Mutating a nanobody against an excisionase

The target is the excisionase of Novosphingobium barchaimii.

Target sequence: MPFHRNAHRSNSSMPTPRQNDVGARTISVGLQEAARITGLSRRSLYNCASRGELPLRKVGAKTLVLVDDLHLLITGEAAV

Starting nanobody, numbered sequentially along the chain: EVQLVESGGGLVQAGGSLRLSCVASGITIKRAIMAWYRQPPGNERDWVATINVRGTNYADSVKGRFTVSRDNAKNTLYLQMNSLEPEDTATYYCWDLLYNIWGQGTLVTVSS

Modelled complex:
């Protein structure tokens, strides 16, 4: 059963430290953190999105990316 | 169970070096997206470096001084820290993206 787990957003836009049980991986990050995590530029991330390779979600003024989608983009392997 | 355990922290003089280790169990790190973060005393947690199958990426403040690597046979992530400065004093954590799991941290104190 999936559980929603909120990542704490700070000035660095990184999740807070926590210990998790397996299966609690419904976390999203902003594009700055996605760039830090993937090593891709913000422009490259938008290019991936325009090709349908990386779903983006707009929430107010922020653009978010699911962690599972970043994992798939970089590794070619689905999460879980 | 998935677990990350950091070690290798300690007291070191400015200009010195340390290597931190993060031993993973319950996951295989070979293709994992992992990162090092640090929390200076009384401050927010800061991103330090990320490693994935494409390579490594570093915060500007540590570029050229810190190096992330992994040993797949030992399922261990490393952070080699050179030319340490007092501003590097922090608790260092390793982190796994997919499971959103952190280790307990290892304290690095850099004396002037």
């Amino acid at each position: 059963m999936p559980f929603h787990r909120n990542a704490h957003r700070s000035n660095s836009s990184m999740p807070t430290p926590r210990q998790n049980d397996v299966g609690a991986r419904t976390i999203s990050v902003g594009l700055q953190e996605a760039a830090r995590i993937t090593g891709l530029s913000r422009r490259s991330l938008y290019n991936c999105a325009s090709r349908g390779e990386l779903p983006l979600r707009k929430v107010g003024a922020k653009t978010l990316v699911l962690v599972d989608d970043l994992h798939l983009l970089i590794t070619g392997e689905a999460a879980v | 169970e998935v677990q990350l355990v950091e070690s290798g922290g300690g007291l070191v003089q400015a200009g010195g070096s340390l290597r931190l280790s993060c031993v993973a169990s319950g996951i295989t790190i070979k293709r994992a997206i992992m990162a090092w973060y640090r929390q200076p005393p009384g401050n927010e947690r800061d991103w330090v470096a990320t490693i994935n199958v494409r390579g490594t990426n570093y915060a500007d403040s540590v570029k050229g001084r810190f190096t992330v690597s992994r040993d797949n046979a030992k399922n261990t992530l490393y952070l080699q820290m050179n030319s340490l400065e007092p501003e590097d004093t922090a608790t260092y954590y390793c982190w796994d993206l997919l499971y959103n799991i952190w280790g307990q941290g290892t304290l690095v104190t850099v004396s002037s």

All structures and binding outcomes described here are computed predictions, not measurements.

The first design mutates binder tryptophan 95 to leucine, and the result is a predicted loss. In the starting nanobody, which is our baseline, this CDR3 residue rests against target Met14 and Ile37. The mutant cannot be placed reliably on the target, but a reasonable inference is that leucine is too small to replace the broad indole ring.

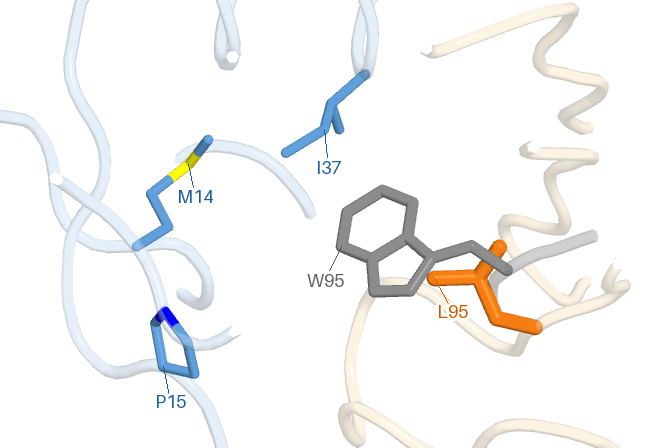
Binder tryptophan 95 to leucine near target Met14, Pro15 and Ile37, with the old side chain gray, the new one orange and target residues blue. Each close-up shows one of several predicted models, with close polar atoms joined by dashes; the text goes by what most predictions agree on, which may be fewer bonds.

Changing binder asparagine 57 to serine, in CDR2, gives a predicted loss. Asn57 hydrogen bonds to the backbone of target Arg36 and lies against target Gly39. Serine is also polar, but may be too short to do either job. Its own contacts are uncertain.

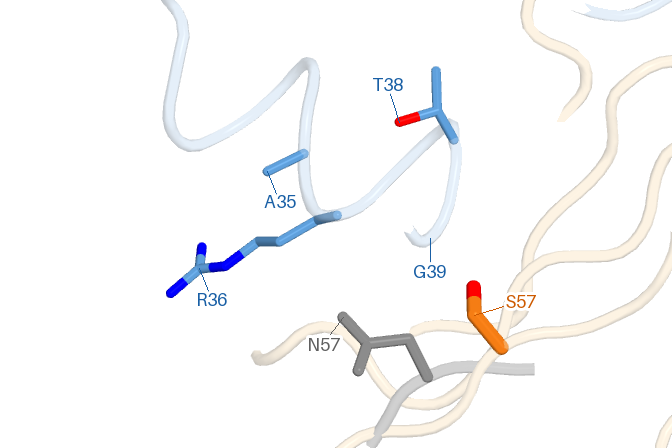
Binder asparagine 57 to serine, beside target Arg36, Thr38 and Gly39.

Mutating binder arginine 54 to methionine leaves the prediction about level, and the baseline stays. Arg54, in CDR2, touches target Ile74. The mutant has no dependable pose, but the outcome suggests that a long, flexible side chain can serve in this baseline without a positive charge.

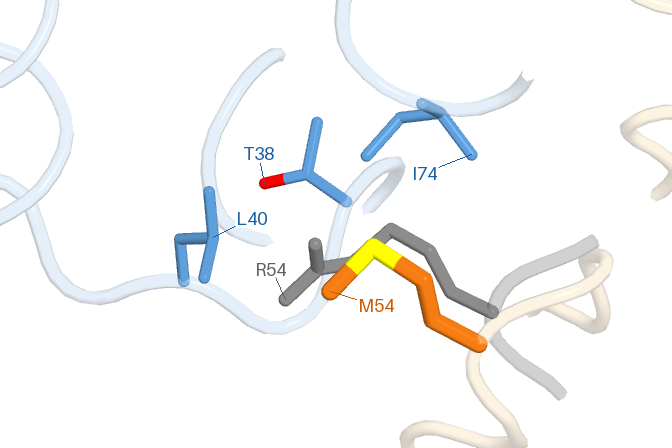
Binder arginine 54 to methionine, with target Thr38, Leu40 and Ile74.

At the same binder position, arginine 54 to tyrosine brings a predicted loss. Whether the contact with target Ile74 survives is unresolved. Since methionine is tolerated, the rigid ring is a likelier cause than the missing charge.

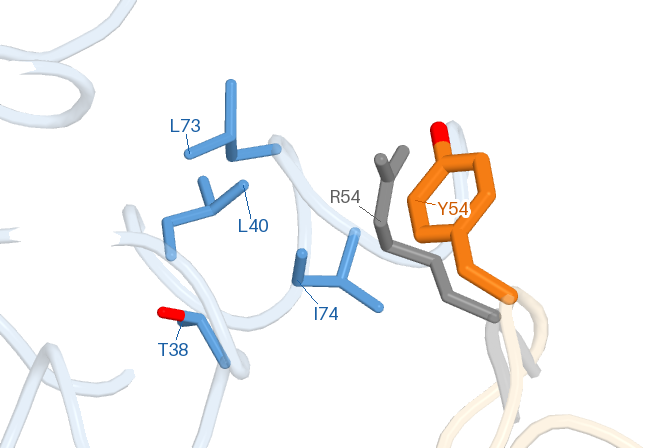
Binder arginine 54 to tyrosine, with target Thr38, Leu40, Leu73 and Ile74.

In CDR1, binder isoleucine 33 to phenylalanine produces a predicted loss. Ile33 sits against His71 and Ile74 on a target helix. Phenylalanine is hydrophobic too, so its larger size may be the difficulty, although no trustworthy pose is available to show crowding.

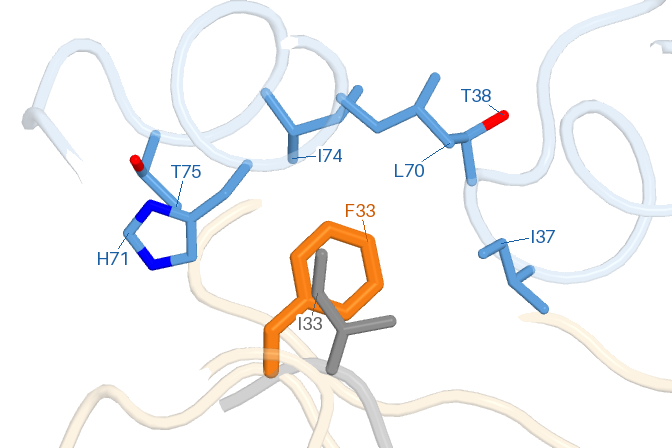
Binder isoleucine 33 to phenylalanine, near target Ile37, His71, Ile74 and Thr75.

The next design takes binder asparagine 57 to phenylalanine, for a predicted gain. The hydrogen bond to the backbone of target Arg36 disappears, and the ring lies across target Thr38 and Gly39. Glycine has no side chain, so it leaves backbone exposed for a flat ring to cover, which serine could hardly do.

The nanobody also shifts. Binder Arg54 gains a hydrogen bond to the backbone of target Thr38 and a contact with target Leu40, binder Tyr37 meets target Glu33, and binder Arg45 leaves target Pro17. The benefit may come from this rearrangement as well as from the ring itself. Phe57 joins the baseline.

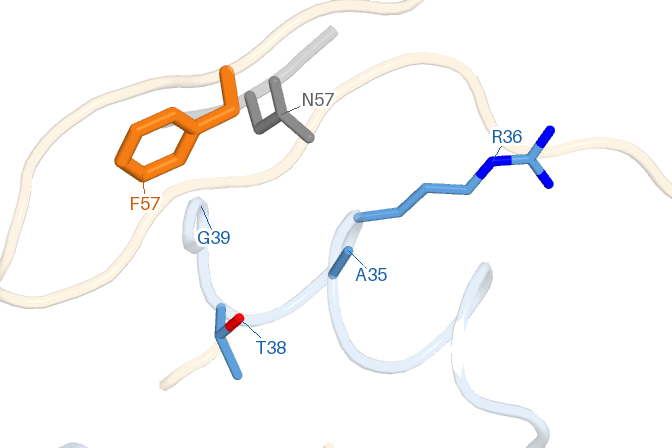
Binder asparagine 57 to phenylalanine, beside target Arg36, Thr38 and Gly39.

With binder asparagine 100 to aspartate, in CDR3, predicted binding is essentially unchanged. The pose moves, but both side chains touch target Ile27. They are nearly the same shape, and the added charge seems to matter little. The mutation is not kept.

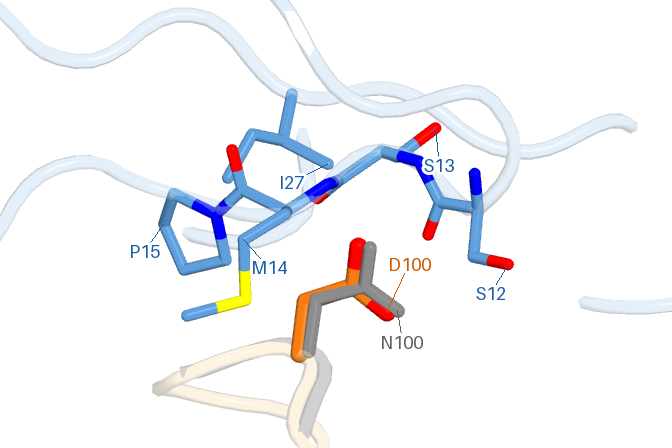
Binder asparagine 100 to aspartate near target Met14, Pro15 and Ile27, with the old binder laid onto the new pose.

A large predicted loss follows the mutation of binder asparagine 52 to serine. From CDR2, Asn52 hydrogen bonds to the backbone of target Ile37 and Thr38 and touches target Ile74. The mutant's placement is uncertain. An amide can bridge neighbouring backbone groups, and serine's shorter hydroxyl side chain probably cannot reproduce that geometry.

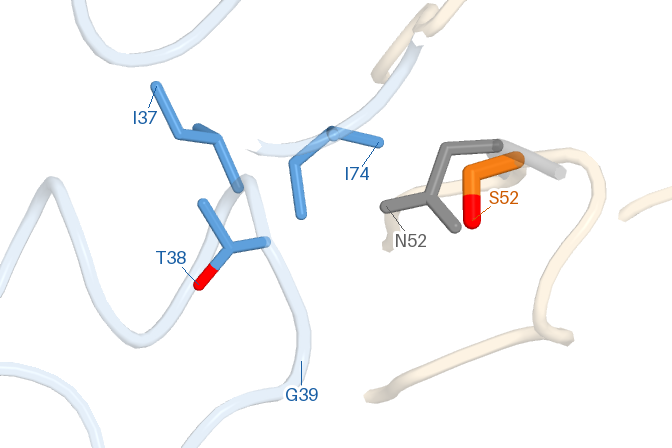
Binder asparagine 52 to serine near target Ile37, Thr38 and Ile74, with the variant laid onto the earlier pose.

Changing binder asparagine 100 to tyrosine yields a predicted gain. In a shifted pose, Tyr100 keeps the contact with target Ile27 and also reaches target Val67. The ring plausibly spans these hydrophobic side chains in a way that the smaller asparagine and aspartate cannot. The baseline now carries Phe57 and Tyr100.

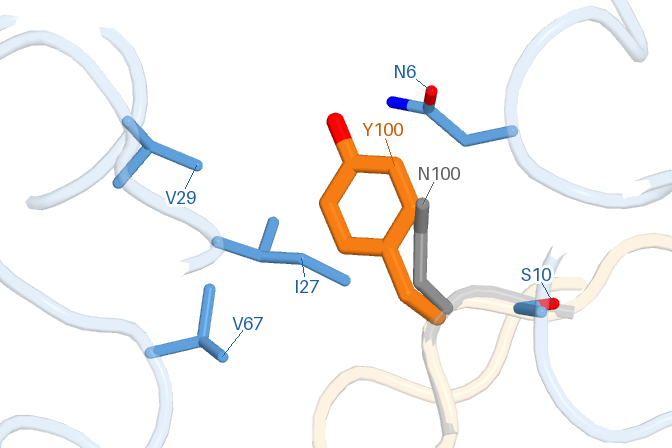
Binder asparagine 100 to tyrosine near target Ile27, Val29 and Val67, with the old binder laid onto the new pose.

On this baseline, binder arginine 54 to tryptophan causes a large predicted loss. Arg54 now does more than it did at the start, hydrogen bonding to the backbone of target Thr38 while lying against target Leu40 and Ile74. No reliable pose emerges for the mutant. As with tyrosine, a bulky ring may be unable to follow the path of a flexible chain.

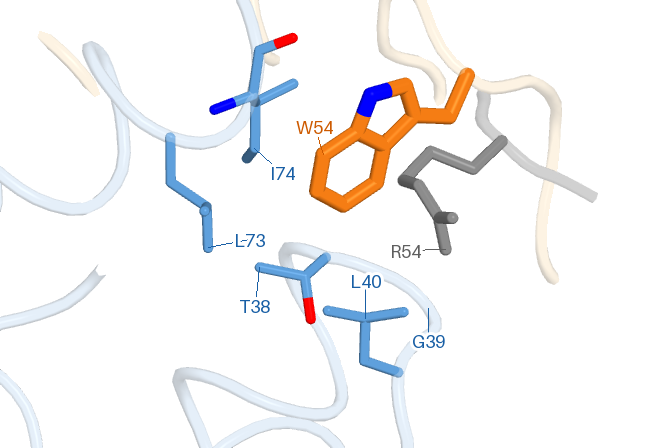
Binder arginine 54 to tryptophan, with target Thr38, Leu40, Leu73 and Ile74.

Taking binder arginine 54 to isoleucine also gives a large predicted loss, with the new contacts unresolved. Isoleucine is chemically suited to target Leu40 and Ile74, but its short, branched side chain cannot hydrogen bond to target Thr38. Reach and flexibility would explain all the results at this position. Methionine, however, was tried before that hydrogen bond appeared, so it might not be tolerated now.

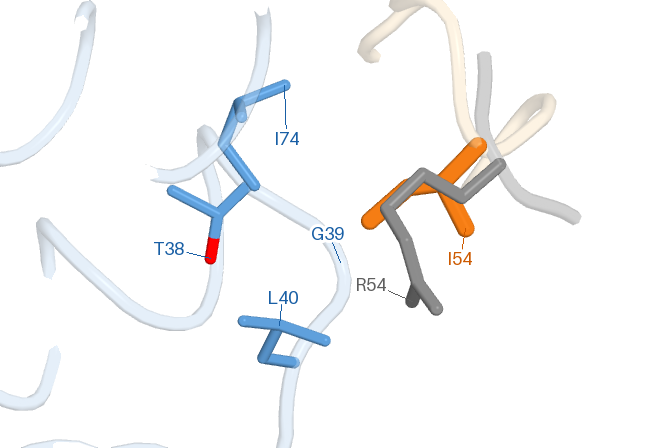
Binder arginine 54 to isoleucine, with target Thr38, Gly39, Leu40 and Ile74.

The mutation of binder tyrosine 99 to histidine is about neutral in the prediction and is not carried forward. Tyr99 makes no consistent contact with the target, and after a shift in pose His99 only grazes target Arg18. A residue can sit in CDR3 and still appear to contribute little to the interface.

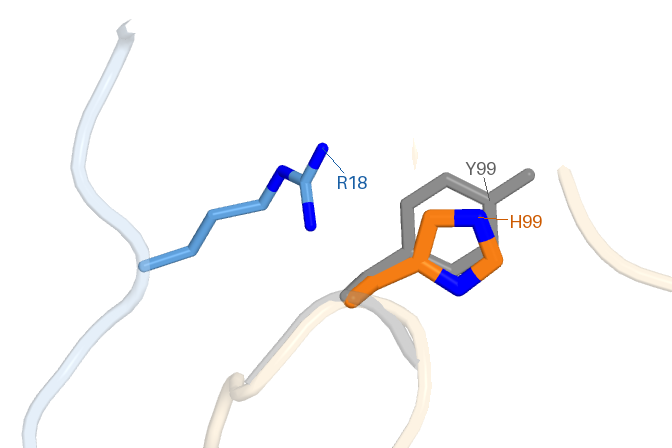
Binder tyrosine 99 to histidine near target Arg18, with the old binder laid onto the new pose.

In CDR2, binder threonine 50 to glutamine leads to a large predicted loss. Thr50 hydrogen bonds to the backbone of target Arg36 and nestles against target Ile37. Glutamine can form hydrogen bonds too, but its polar group lies farther out and may not fit so close to the target. This remains an inference, as the mutant cannot be positioned with confidence.

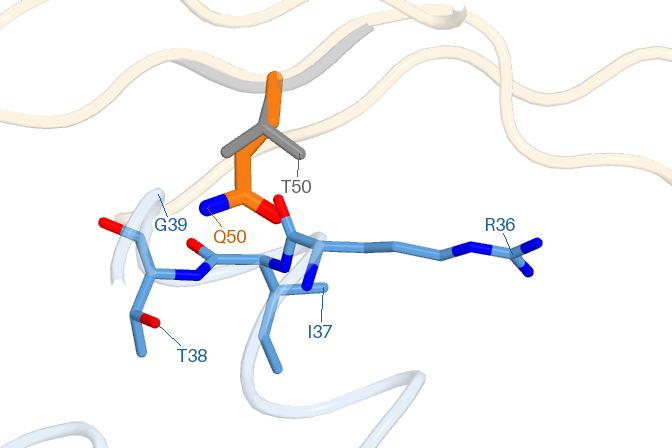
Binder threonine 50 to glutamine near target Arg36, Ile37 and Thr38, with the variant laid onto the earlier pose.

Mutating binder leucine 97 to phenylalanine results in a large predicted loss. Leu97, in CDR3, touches target Ile37 and Val67, and the ring keeps both while adding target Leu70 and His71. But the pose shifts: binder Ile33 parts from target Thr75, and binder Tyr37 loses a hydrogen bond to target Glu33. The larger residue may wedge the surfaces apart, so that extra local contact comes at a cost elsewhere.

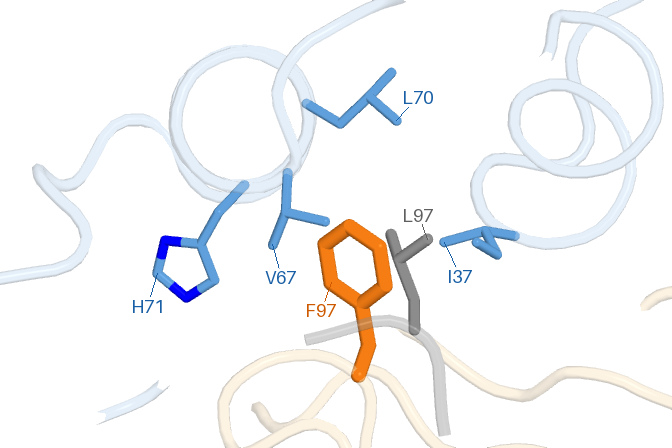
Binder leucine 97 to phenylalanine, among target Ile37, Val67, Leu70 and His71.

For binder isoleucine 33 to tyrosine, the predicted loss is large. In the current baseline, Ile33 fits among target Ile37, His71, Ile74 and Thr75. The tyrosine's contacts cannot be assigned, but together with the phenylalanine result, this suggests that the space is too tight for an aromatic ring.

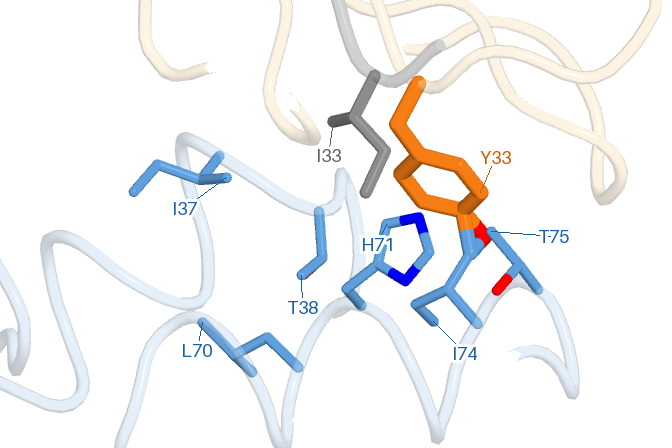
Binder isoleucine 33 to tyrosine, near target Ile37, His71, Ile74 and Thr75.

Binder leucine 98 to phenylalanine, in CDR3, comes out as a predicted loss. Both residues contact target His71 and Ala79. As the pose adjusts, binder Arg54 gains a hydrogen bond to the backbone of target Gly39, while binder Phe57 loses touch with target Thr38. The ring finds no new partner, though this exchange of contacts does not clearly explain the loss.

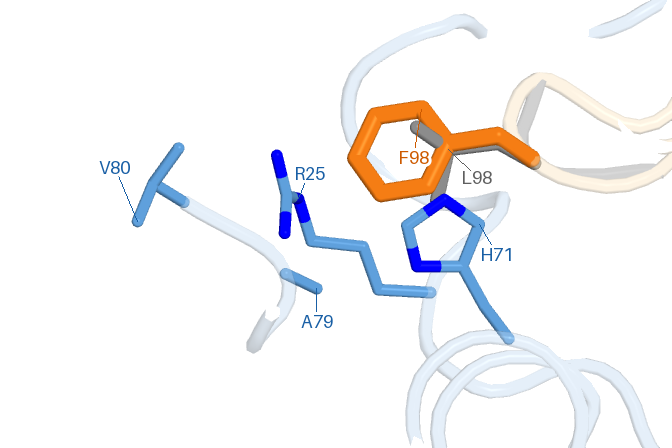
Binder leucine 98 to phenylalanine near target His71, Ala79 and Val80, with the old binder laid onto the new pose.

Changing binder valine 53 to proline brings a predicted gain. Val53 touches target Ile74, whereas Pro53 touches target Thr75, and the shifted pose lets binder Leu97 reach target Leu70. Proline restricts the backbone and may hold CDR2 in a shape that suits this target helix. Pro53 joins Phe57 and Tyr100 in the baseline.

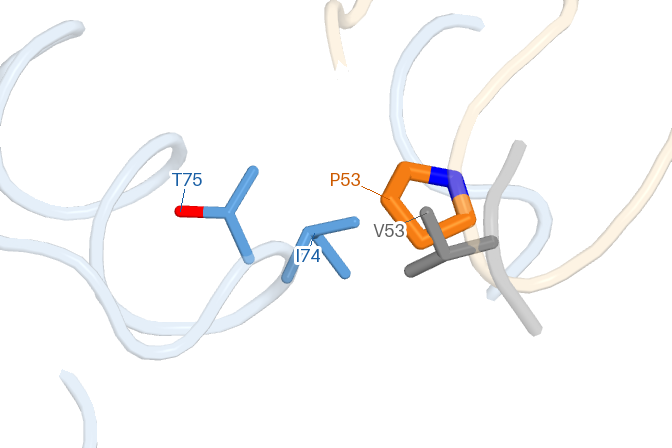
Binder valine 53 to proline, beside target Ile74 and Thr75.

Shortening binder isoleucine 33 to valine makes little predicted difference, so Ile33 stays. Isoleucine contacts target His71, Ile74 and Thr75, while valine, in an altered pose, retains only Ile74. The position seems to accept a smaller aliphatic residue more readily than an aromatic one.

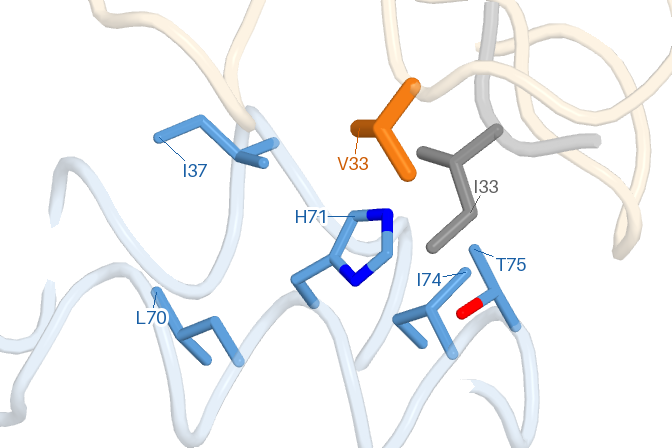
Binder isoleucine 33 to valine, near target His71, Ile74 and Thr75.

The design that takes binder threonine 50 to isoleucine shows a large predicted loss. Ile50 touches target Arg36 and Ile37 but has no hydroxyl to bond to the Arg36 backbone. The pose shifts, and although binder Pro53 picks up target Ile74, binder Tyr37 loses its hydrogen bond and packing with target Glu33, and binder Leu97 leaves target Leu70. Read alongside glutamine, this suggests that the position needs both small size and a hydrogen bonding group.

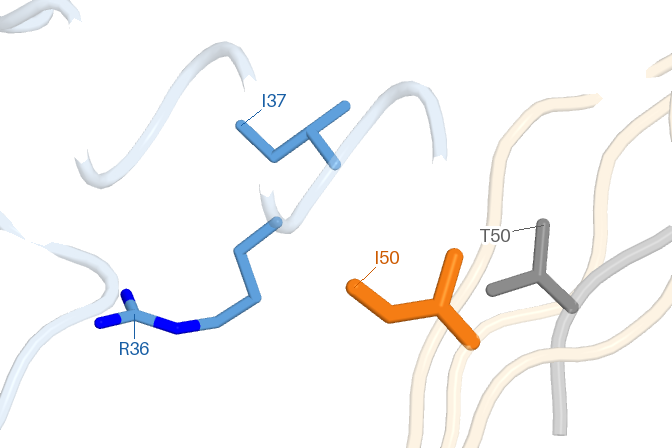
Binder threonine 50 to isoleucine, beside target Arg36 and Ile37.

The best design overall combines asparagine 57 to phenylalanine, asparagine 100 to tyrosine and valine 53 to proline. It represents a large predicted gain over the starting nanobody, and its interface is modelled with moderate confidence.

Final sequence: EVQLVESGGGLVQAGGSLRLSCVASGITIKRAIMAWYRQPPGNERDWVATINPRGTFYADSVKGRFTVSRDNAKNTLYLQMNSLEPEDTATYYCWDLLYYIWGQGTLVTVSS

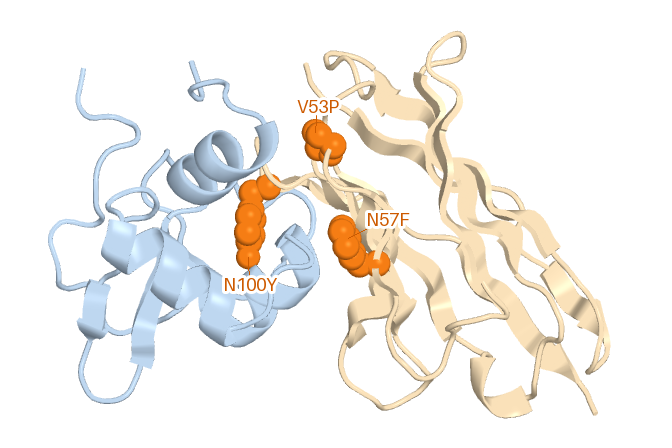
The whole final complex, with the target pale blue, the binder pale orange and the mutated side chains Pro53, Phe57 and Tyr100 as orange spheres.

The predictions favor a binder that hydrogen bonds to the target backbone from Arg36 to Thr38 using side chains of suitable reach: compact Thr50, the amide of Asn52 and long, flexible Arg54. Against target Ile37 and the helix from Val67 to Thr75, they favor modest aliphatic residues, with isoleucine or valine at binder position 33, leucine at 97 and 98, and proline at 53. Aromatic rings are favored where there appears to be room, with binder Phe57 over target Thr38 and Gly39, binder Tyr100 across target Ile27 and Val67, and binder Trp95 on target Ile37.

Other modelled contacts are untested by mutation. Binder Arg31 forms a salt bridge with target Glu77 and bonds to the backbone of target Thr75, while binder framework residues Tyr37 and Trp47 meet target Glu33 and Arg36, respectively.

On the binder, the predictions argue against aromatic rings at positions 33, 54, 97 and 98, isoleucine at 54, serine at 52 or 57, leucine at 95, and a longer or nonpolar residue at 50. They favor added hydrophobic surface where it fits without disturbing the rest of the interface.